Designing a nanobody against a cotton DUF4219 protein

The target, a DUF4219 domain-containing protein from Gossypium: MVSSGFSPATPPVFNGERFHIWVVKIRTYLQVFDLWEVINSDAEPAPLRANPTVAQIRQHANERTKRHKAMSYIQNCVSDVIFTRIMACETPKKAWDKLKEEFQGT

The starting nanobody: QVQLQESGGGLVQAGGSLRLSCAASGSIDSTNAMGWYRQAPGKEREFVAAIGRSGGTLYADSVKGRFTISRDNAKNTVYLQMNSLKPEDTAVYYCAVLSPERRGPLYWGQGTQVTVSS

Folding the sequences together gives this model.
Amino acid sequence: MVSSGFSPATPPVFNGERFHIWVVKIRTYLQVFDLWEVINSDAEPAPLRANPTVAQIRQHANERTKRHKAMSYIQNCVSDVIFTRIMACETPKKAWDKLKEEFQGT
Amino acid sequence: QVQLQESGGGLVQAGGSLRLSCAASGSIDSTNAMGWYRQAPGKEREFVAAIGRSGGTLYADSVKGRFTISRDNAKNTVYLQMNSLKPEDTAVYYCAVLSPERRGPLYWGQGTQVTVSS
Repeated sequence: MVSSGFSPATPPVFNGERFHIWVVKIRTYLQVFDLWEVINSDAEPAPLRANPTVAQIRQHANERTKRHKAMSYIQNCVSDVIFTRIMACETPKKAWDKLKEEFQGT
Repeated sequence: QVQLQESGGGLVQAGGSLRLSCAASGSIDSTNAMGWYRQAPGKEREFVAAIGRSGGTLYADSVKGRFTISRDNAKNTVYLQMNSLKPEDTAVYYCAVLSPERRGPLYWGQGTQVTVSS
């Protein structure tokens, strides 16, 4: 049976209802894009060593970029109303934890 | 710039299997996924499956349990094993690179025809 379109670039948007279902779905998307660990760990990239190689500089920049992508992804996966509740969060983990705190059980 | 080359399409009887391959040339960001879309005649292009660099997978409901996506990072290649094929799986299959930051794929392949006869 051919179903109507489904796109990884159009993830499920959290509107304040059925948080547990949304969490399962969005985690799958985050894992596909290699962004789940950045949210779950809240780890900053290790500081660069003295005299880093080009590869080490590139790796460090990539890890910082992952944090920004994860934050942007979470922000784009909530309704505008929900966005106002997480817009002050400075890290993706803080945004994620705030959604859990406010909506767990819904 | 990324270029995608599909192969493995063809004609197969219902209940049969095919394995599609897609080789990517160029650099793909670690947060980008590779995957497959399909377009049946007269229909819009629809998502089939995607796989991330670390192996996370996503499938359309219509293909779960029948199709398996896999990836060889050393060869920068993804594969779609299609089992228990049905006539409604008939379509042009497109390889694609997907980004968490865009609604649509960044790059498309040329497509490979899969035809499933009853």

The site combined the target's N-terminal loop with a helical surface, where hydrophobic Tyr29, Val32, Phe33 and Leu35 lay alongside charged Asp34, Lys66 and Lys69. The nanobody met it with all three binding loops, CDR1 to CDR3, and framework residue Phe47. Numbering is sequential along each chain, not by an antibody scheme.

All structures and binding effects here were computed, not measured, and may be mistaken. Each candidate was made from and compared with the reference, the best design up to that point.

Swapping aspartate 29 to arginine in CDR1 came out behind in the prediction. Asp29 had formed a salt bridge with target Lys69, whereas the candidate could not be placed reliably. A positive side chain facing a lysine probably replaced attraction with repulsion.

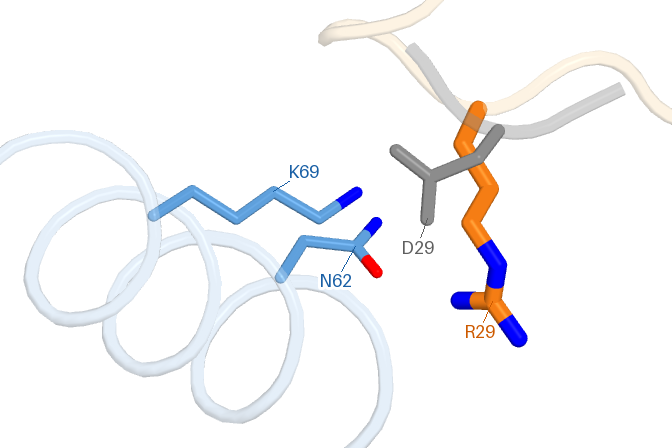
Aspartate 29 (gray) to arginine (orange), with target Asn62 and Lys69 in blue. Only one of the repeated predictions is pictured each time, with dashes for its possible hydrogen bonds; the discussion ignores those that don't recur across predictions.

Changing threonine 31 to serine in CDR1 was computed to be unfavorable. Thr31 had hydrogen-bonded to target Lys69 while resting against Leu35, Lys66 and Lys69. Serine kept the bond but lost the packing, and the binder shifted. Serine lacks only threonine's methyl group, so that small nonpolar surface seemed to matter.

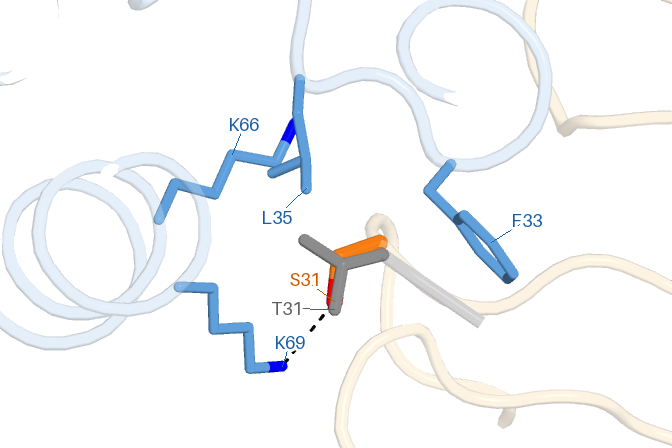
Threonine 31 to serine, with target Phe33, Leu35, Lys66 and Lys69.

With aspartate 29 to phenylalanine, the nanobody was expected to be a far weaker binder. No dependable binding arrangement emerged. An uncharged ring cannot replace the salt bridge to target Lys69, and its bulk may have added to the cost. The starting design remained the reference.

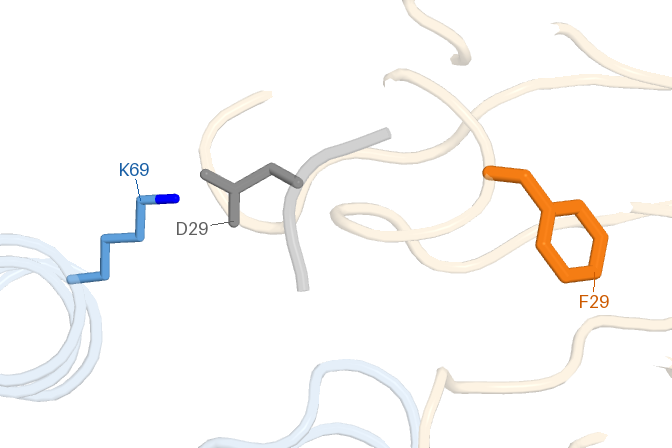
Aspartate 29 to phenylalanine, overlaid on the earlier pose beside target Lys69.

A candidate combining asparagine 32 to aspartate in CDR1 with serine 54 to arginine and glycine 56 to serine in CDR2 came out ahead in the prediction and became the reference. Ser54 had hydrogen-bonded to target Asp34; the longer, positive arginine lay against Asp34 and formed salt bridges with it and Glu37. Ser56 settled against target Gln31 and Val32, which glycine had only grazed. Binder position 32 had no stable contact either way.

Elsewhere, binder Arg45 gained backbone hydrogen bonds to target Gly5 and Ser7, and binder Phe47 reached target Ala9, while packing on target Pro8 was lost. Charge pairing and closer fit plausibly helped, but the swaps' shares could not be separated.

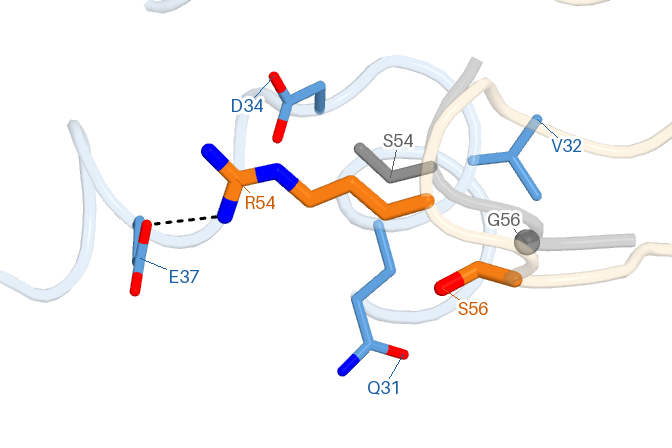
Serine 54 to arginine and glycine 56 to serine, with target Gln31, Val32, Asp34 and Glu37.

Together, threonine 31 to proline in CDR1, leucine 58 to proline in CDR2 and proline 105 to arginine in CDR3 were computed to be highly unfavorable. In the reference, Thr31 had bonded to target Lys69, Leu58 had covered target Thr28 and Tyr29, and Pro105 had touched target Phe6. The candidate found no convincing placement. Proline restricts the backbone, so the loops may have been distorted.

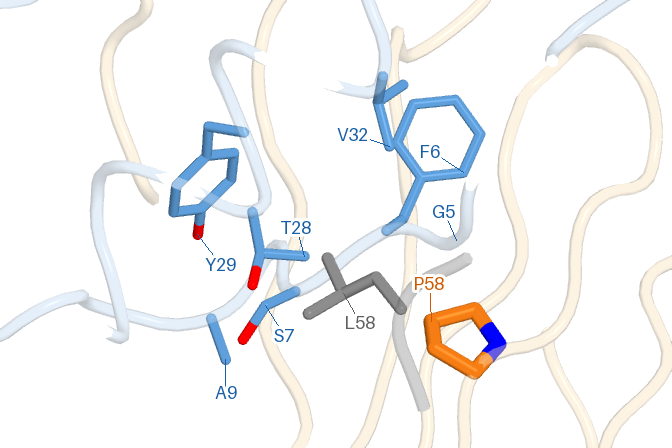
Leucine 58 to proline, with target residues including Phe6, Thr28, Tyr29 and Val32.

Pairing glycine 52 to isoleucine with leucine 58 to glutamine, both in CDR2, came out far behind in the prediction. The complex could not be modelled with confidence. Gly52 had just brushed target Val32, perhaps leaving no room for a branched side chain, and polar glutamine may have been a poor substitute for leucine against target Tyr29.

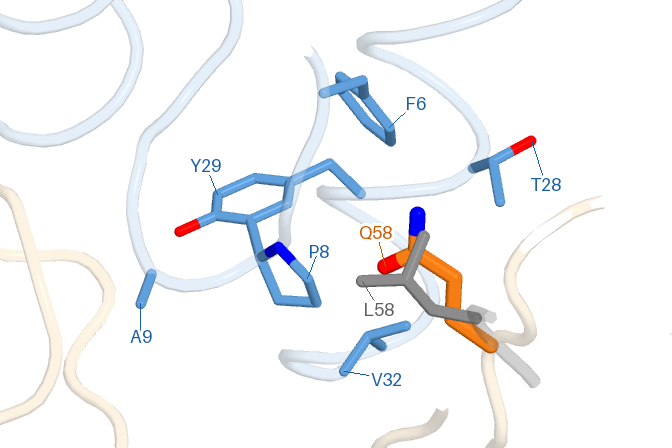
Leucine 58 to glutamine, with target residues including Pro8, Thr28, Tyr29 and Val32.

In CDR3, leucine 98 to isoleucine plus proline 105 to valine was expected to give a stronger binder, and both swaps were kept. Ile98 retained leucine's contact with target Phe33 and added Ala9, while Val105 gave up proline's contact with target Phe6. The binder shifted: its Arg45 let go of the target's N-terminal loop, but its Phe47 and Leu58 regained target Pro8. Altered branching or a freer backbone may have allowed this reseating.

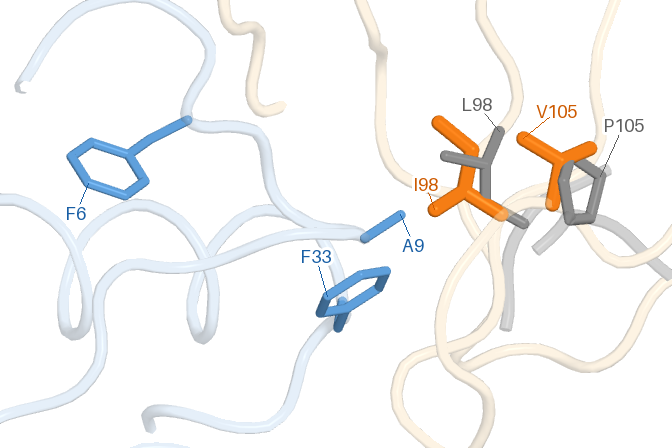
Leucine 98 to isoleucine and proline 105 to valine, with target Phe6, Ala9 and Phe33.

The CDR2 swaps glycine 52 to aspartate and arginine 53 to alanine were computed to be strongly unfavorable. Both original residues had only skimmed target Val32, yet the candidate had no reliable pose. Lost contacts explained little; crowding a negative charge against a hydrophobic patch was one possible cause.

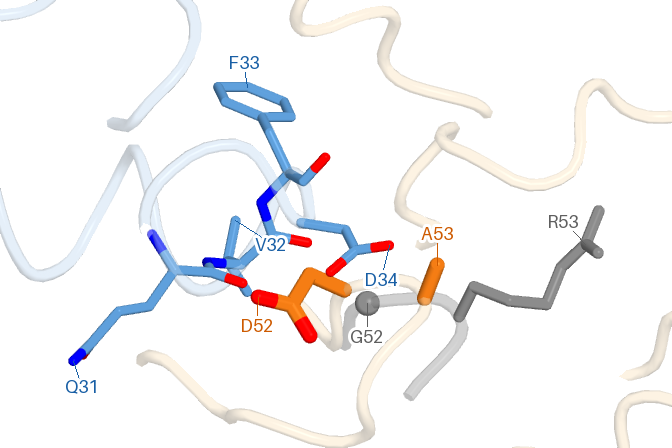
Glycine 52 to aspartate and arginine 53 to alanine, overlaid on the earlier pose with target Gln31 through Asp34.

Changing leucine 58 to isoleucine came out ahead in the prediction, giving a new reference. Leucine had touched target Pro8 and Tyr29; isoleucine held both and added Thr28 and Val32. Branching nearer the backbone apparently fitted this largely nonpolar surface better. In CDR3, Arg103 also gained packing against target Pro11 and a hydrogen bond to its backbone.

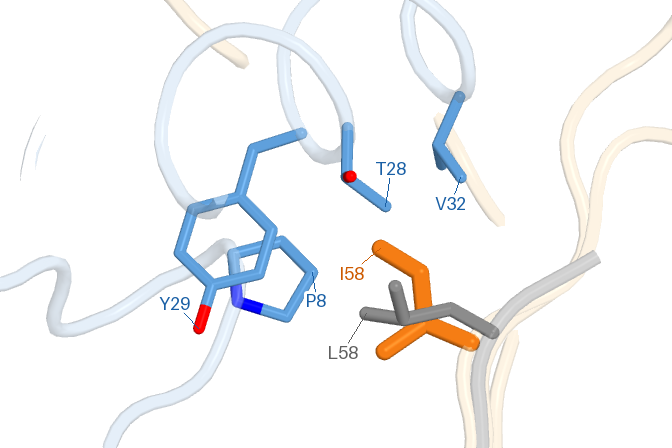
Leucine 58 to isoleucine, with target Pro8, Thr28, Tyr29 and Val32.

A candidate carrying only glycine 52 to glutamate was expected to be a much weaker binder. Glycine's faint contact with target Val32 gave way to an uncertain placement of the whole nanobody. Isoleucine and aspartate here had accompanied similar results, suggesting a shortage of space or a need for glycine's flexibility, though only glutamate was tested alone.

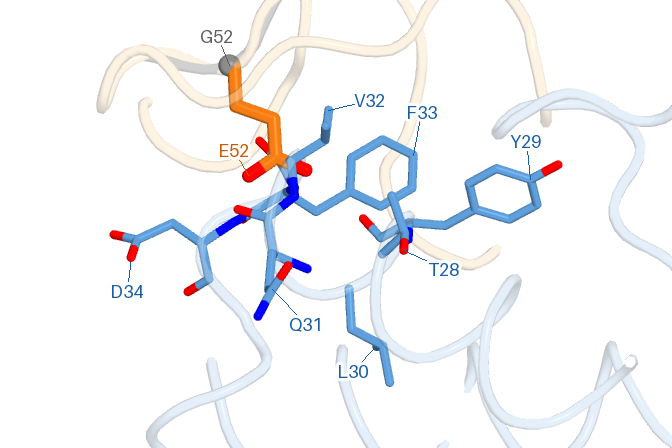
Glycine 52 to glutamate, overlaid on the earlier pose with target Thr28 through Asp34.

Returning serine 56 to glycine and isoleucine 98 to leucine came out behind in the prediction. Gly56 scarcely reached target Val32, where serine had packed, and Leu98 kept target Phe33 but lost Pro8 and Ala9. Binder Ile58 and Arg103 also lost packing on that target loop. Either swap could have loosened the fit.

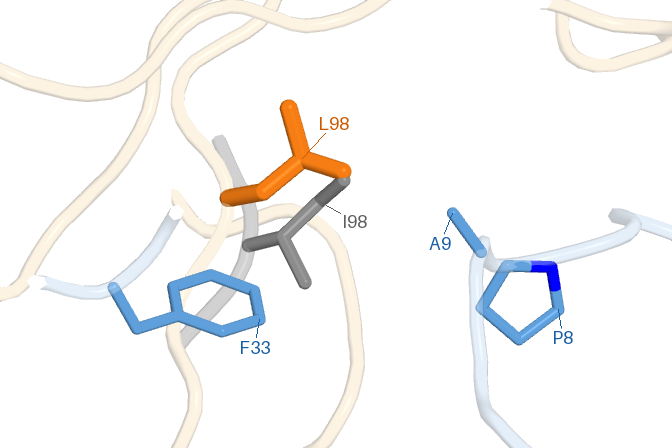
Isoleucine 98 to leucine, with target Pro8, Ala9 and Phe33.

Within CDR2, isoleucine 51 to phenylalanine, serine 56 to threonine and isoleucine 58 to threonine were jointly computed to be very unfavorable. All three original residues had met target Val32, Ile51 only lightly, and no trustworthy pose remained. Extra bulk at 51 or reduced hydrophobic surface at 58 might have been responsible.

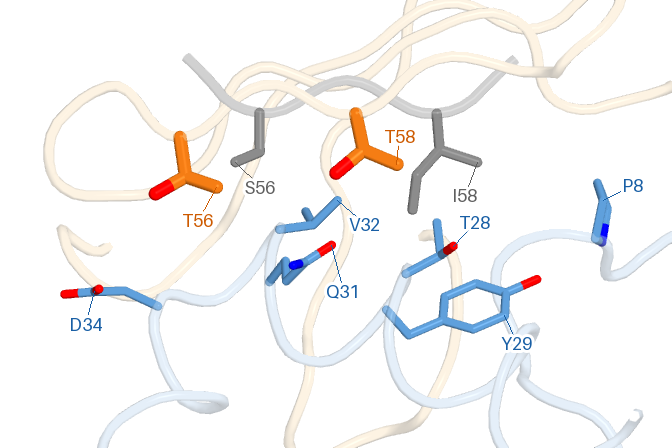
Isoleucine 58 to threonine and serine 56 to threonine, with target residues including Pro8, Tyr29 and Val32.

Swapping serine 56 to methionine came out about level in the prediction, so serine stayed. Methionine kept the contact with target Val32 and added Gln31. The position evidently had room for a longer side chain, but added contact brought no clear benefit.

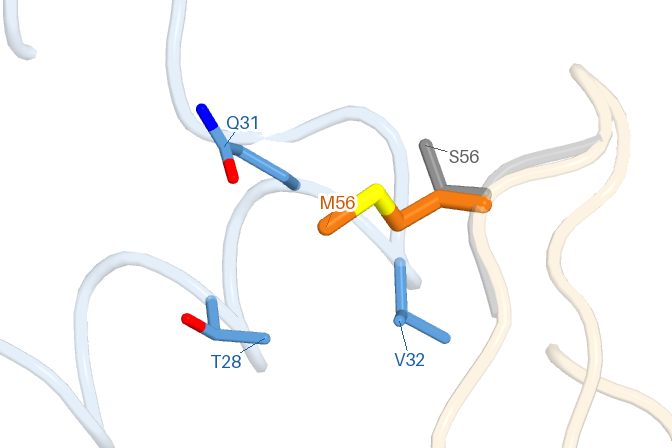
Serine 56 to methionine, with target Thr28, Gln31 and Val32.

Combining isoleucine 58 to threonine with proline 100 to tryptophan in CDR3 was expected to make a far weaker binder. Thr58 kept target Val32 and picked up Phe6, but lost Pro8, Thr28 and Tyr29. Trp100 kept target Phe33 and traded Leu35 for Lys69, Ser72 and Tyr73. Binder Arg103 and Gly104 lost their hydrogen bonds to the target's N-terminal loop. The large ring's new contacts apparently could not offset these losses.

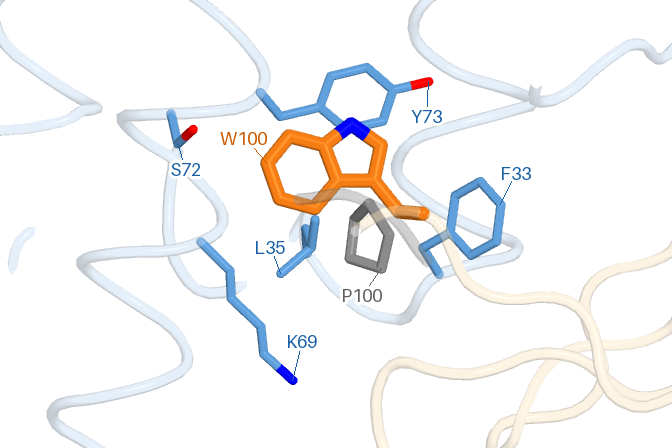
Proline 100 to tryptophan, with target Phe33, Leu35, Lys69, Ser72 and Tyr73.

A candidate with threonine 31 to isoleucine, arginine 53 to glycine and serine 56 to isoleucine was computed to be roughly neutral and was not kept. Ile31 lost threonine's contacts, position 53 still only grazed target Val32, and Ile56 touched target Gln31 as well as Val32. Target Lys69 switched its salt bridge from binder Asp29 to Asp32, which also met target Phe33, while binder Tyr37 hydrogen-bonded to target Ser7. Gains and losses may have cancelled.

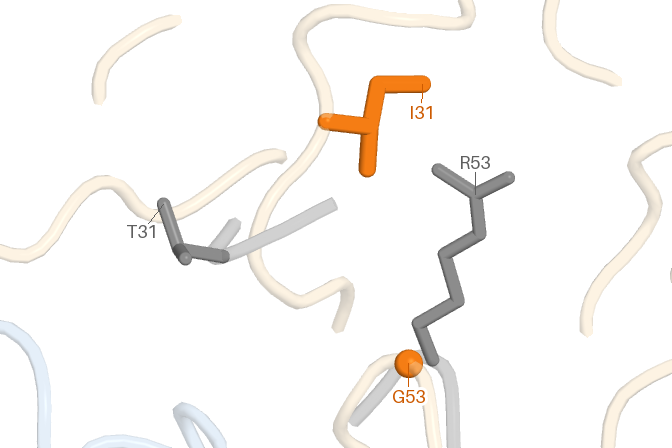
Threonine 31 to isoleucine and arginine 53 to glycine, with the old binder overlaid on the new pose and no target residue near enough to draw.

Taking serine 56 to glycine and valine 105 to proline came out far behind in the prediction. Gly56 again lost most contact with target Val32, and Pro105 lacked valine's light touch on target Ala9. Binder Phe47, Ile58 and Arg103 all lost interactions with the target's N-terminal loop. Proline may have constrained CDR3 awkwardly, although its effect was not isolated.

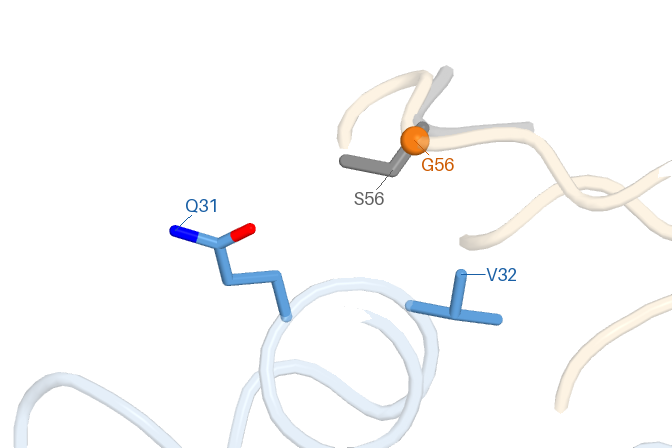
Serine 56 to glycine, with target Gln31 and Val32.

The CDR3 swap glycine 104 to tyrosine was computed to be unfavorable. Glycine's backbone had hydrogen-bonded to that of target Ala9, which tyrosine hardly touched. Binder Arg103 also lost its bond to target Pro11, though binder Arg54 regained a salt bridge with target Glu37. Glycine probably let the two backbones approach closely.

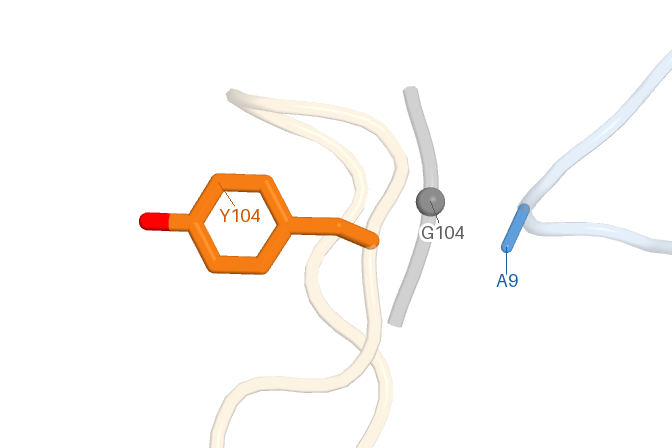
Glycine 104 to tyrosine, with target Ala9.

The best design overall carried Asp32, Arg54, Ser56, Ile58, Ile98 and Val105. It was expected to be a far stronger binder than the starting nanobody, with moderate confidence in the modelled interface.

Its sequence: QVQLQESGGGLVQAGGSLRLSCAASGSIDSTDAMGWYRQAPGKEREFVAAIGRRGSTIYADSVKGRFTISRDNAKNTVYLQMNSLKPEDTAVYYCAVISPERRGVLYWGQGTQVTVSS

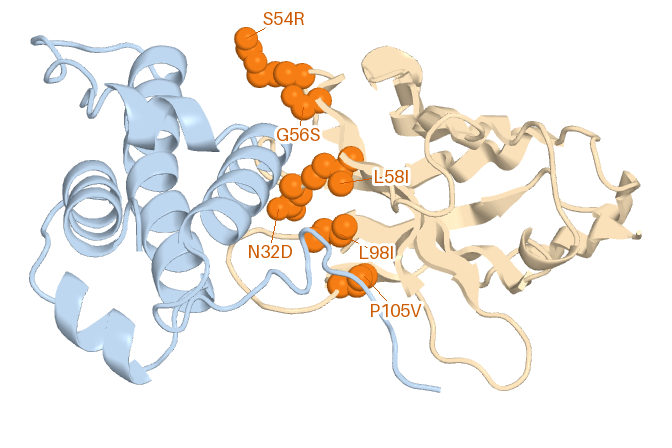
The whole final complex, with the target pale blue, the binder pale orange and side chains differing from the start as orange spheres.

For this target, the predictions favored compact hydrophobic side chains: binder Ile58 against target Pro8, Thr28, Tyr29 and Val32, and binder Ala33, Ile98 and Pro100 around target Phe33. They also favored complementary polar partners, with binder Asp29 and Thr31 at target Lys69 and binder Arg54 at target Asp34, while binder Arg103 and Gly104 held the backbone of the target's N-terminal loop. Of the retained swaps, only Ile58 was introduced alone.

Binder position 56 appeared to want a side chain against target Val32, with serine and methionine serving about equally. The predictions leaned against arginine or phenylalanine at binder position 29, serine at 31, and replacing Gly52 or Gly104. On the less direct evidence of combined swaps, they also favored avoiding polar residues at 58 and proline at 58 or 105.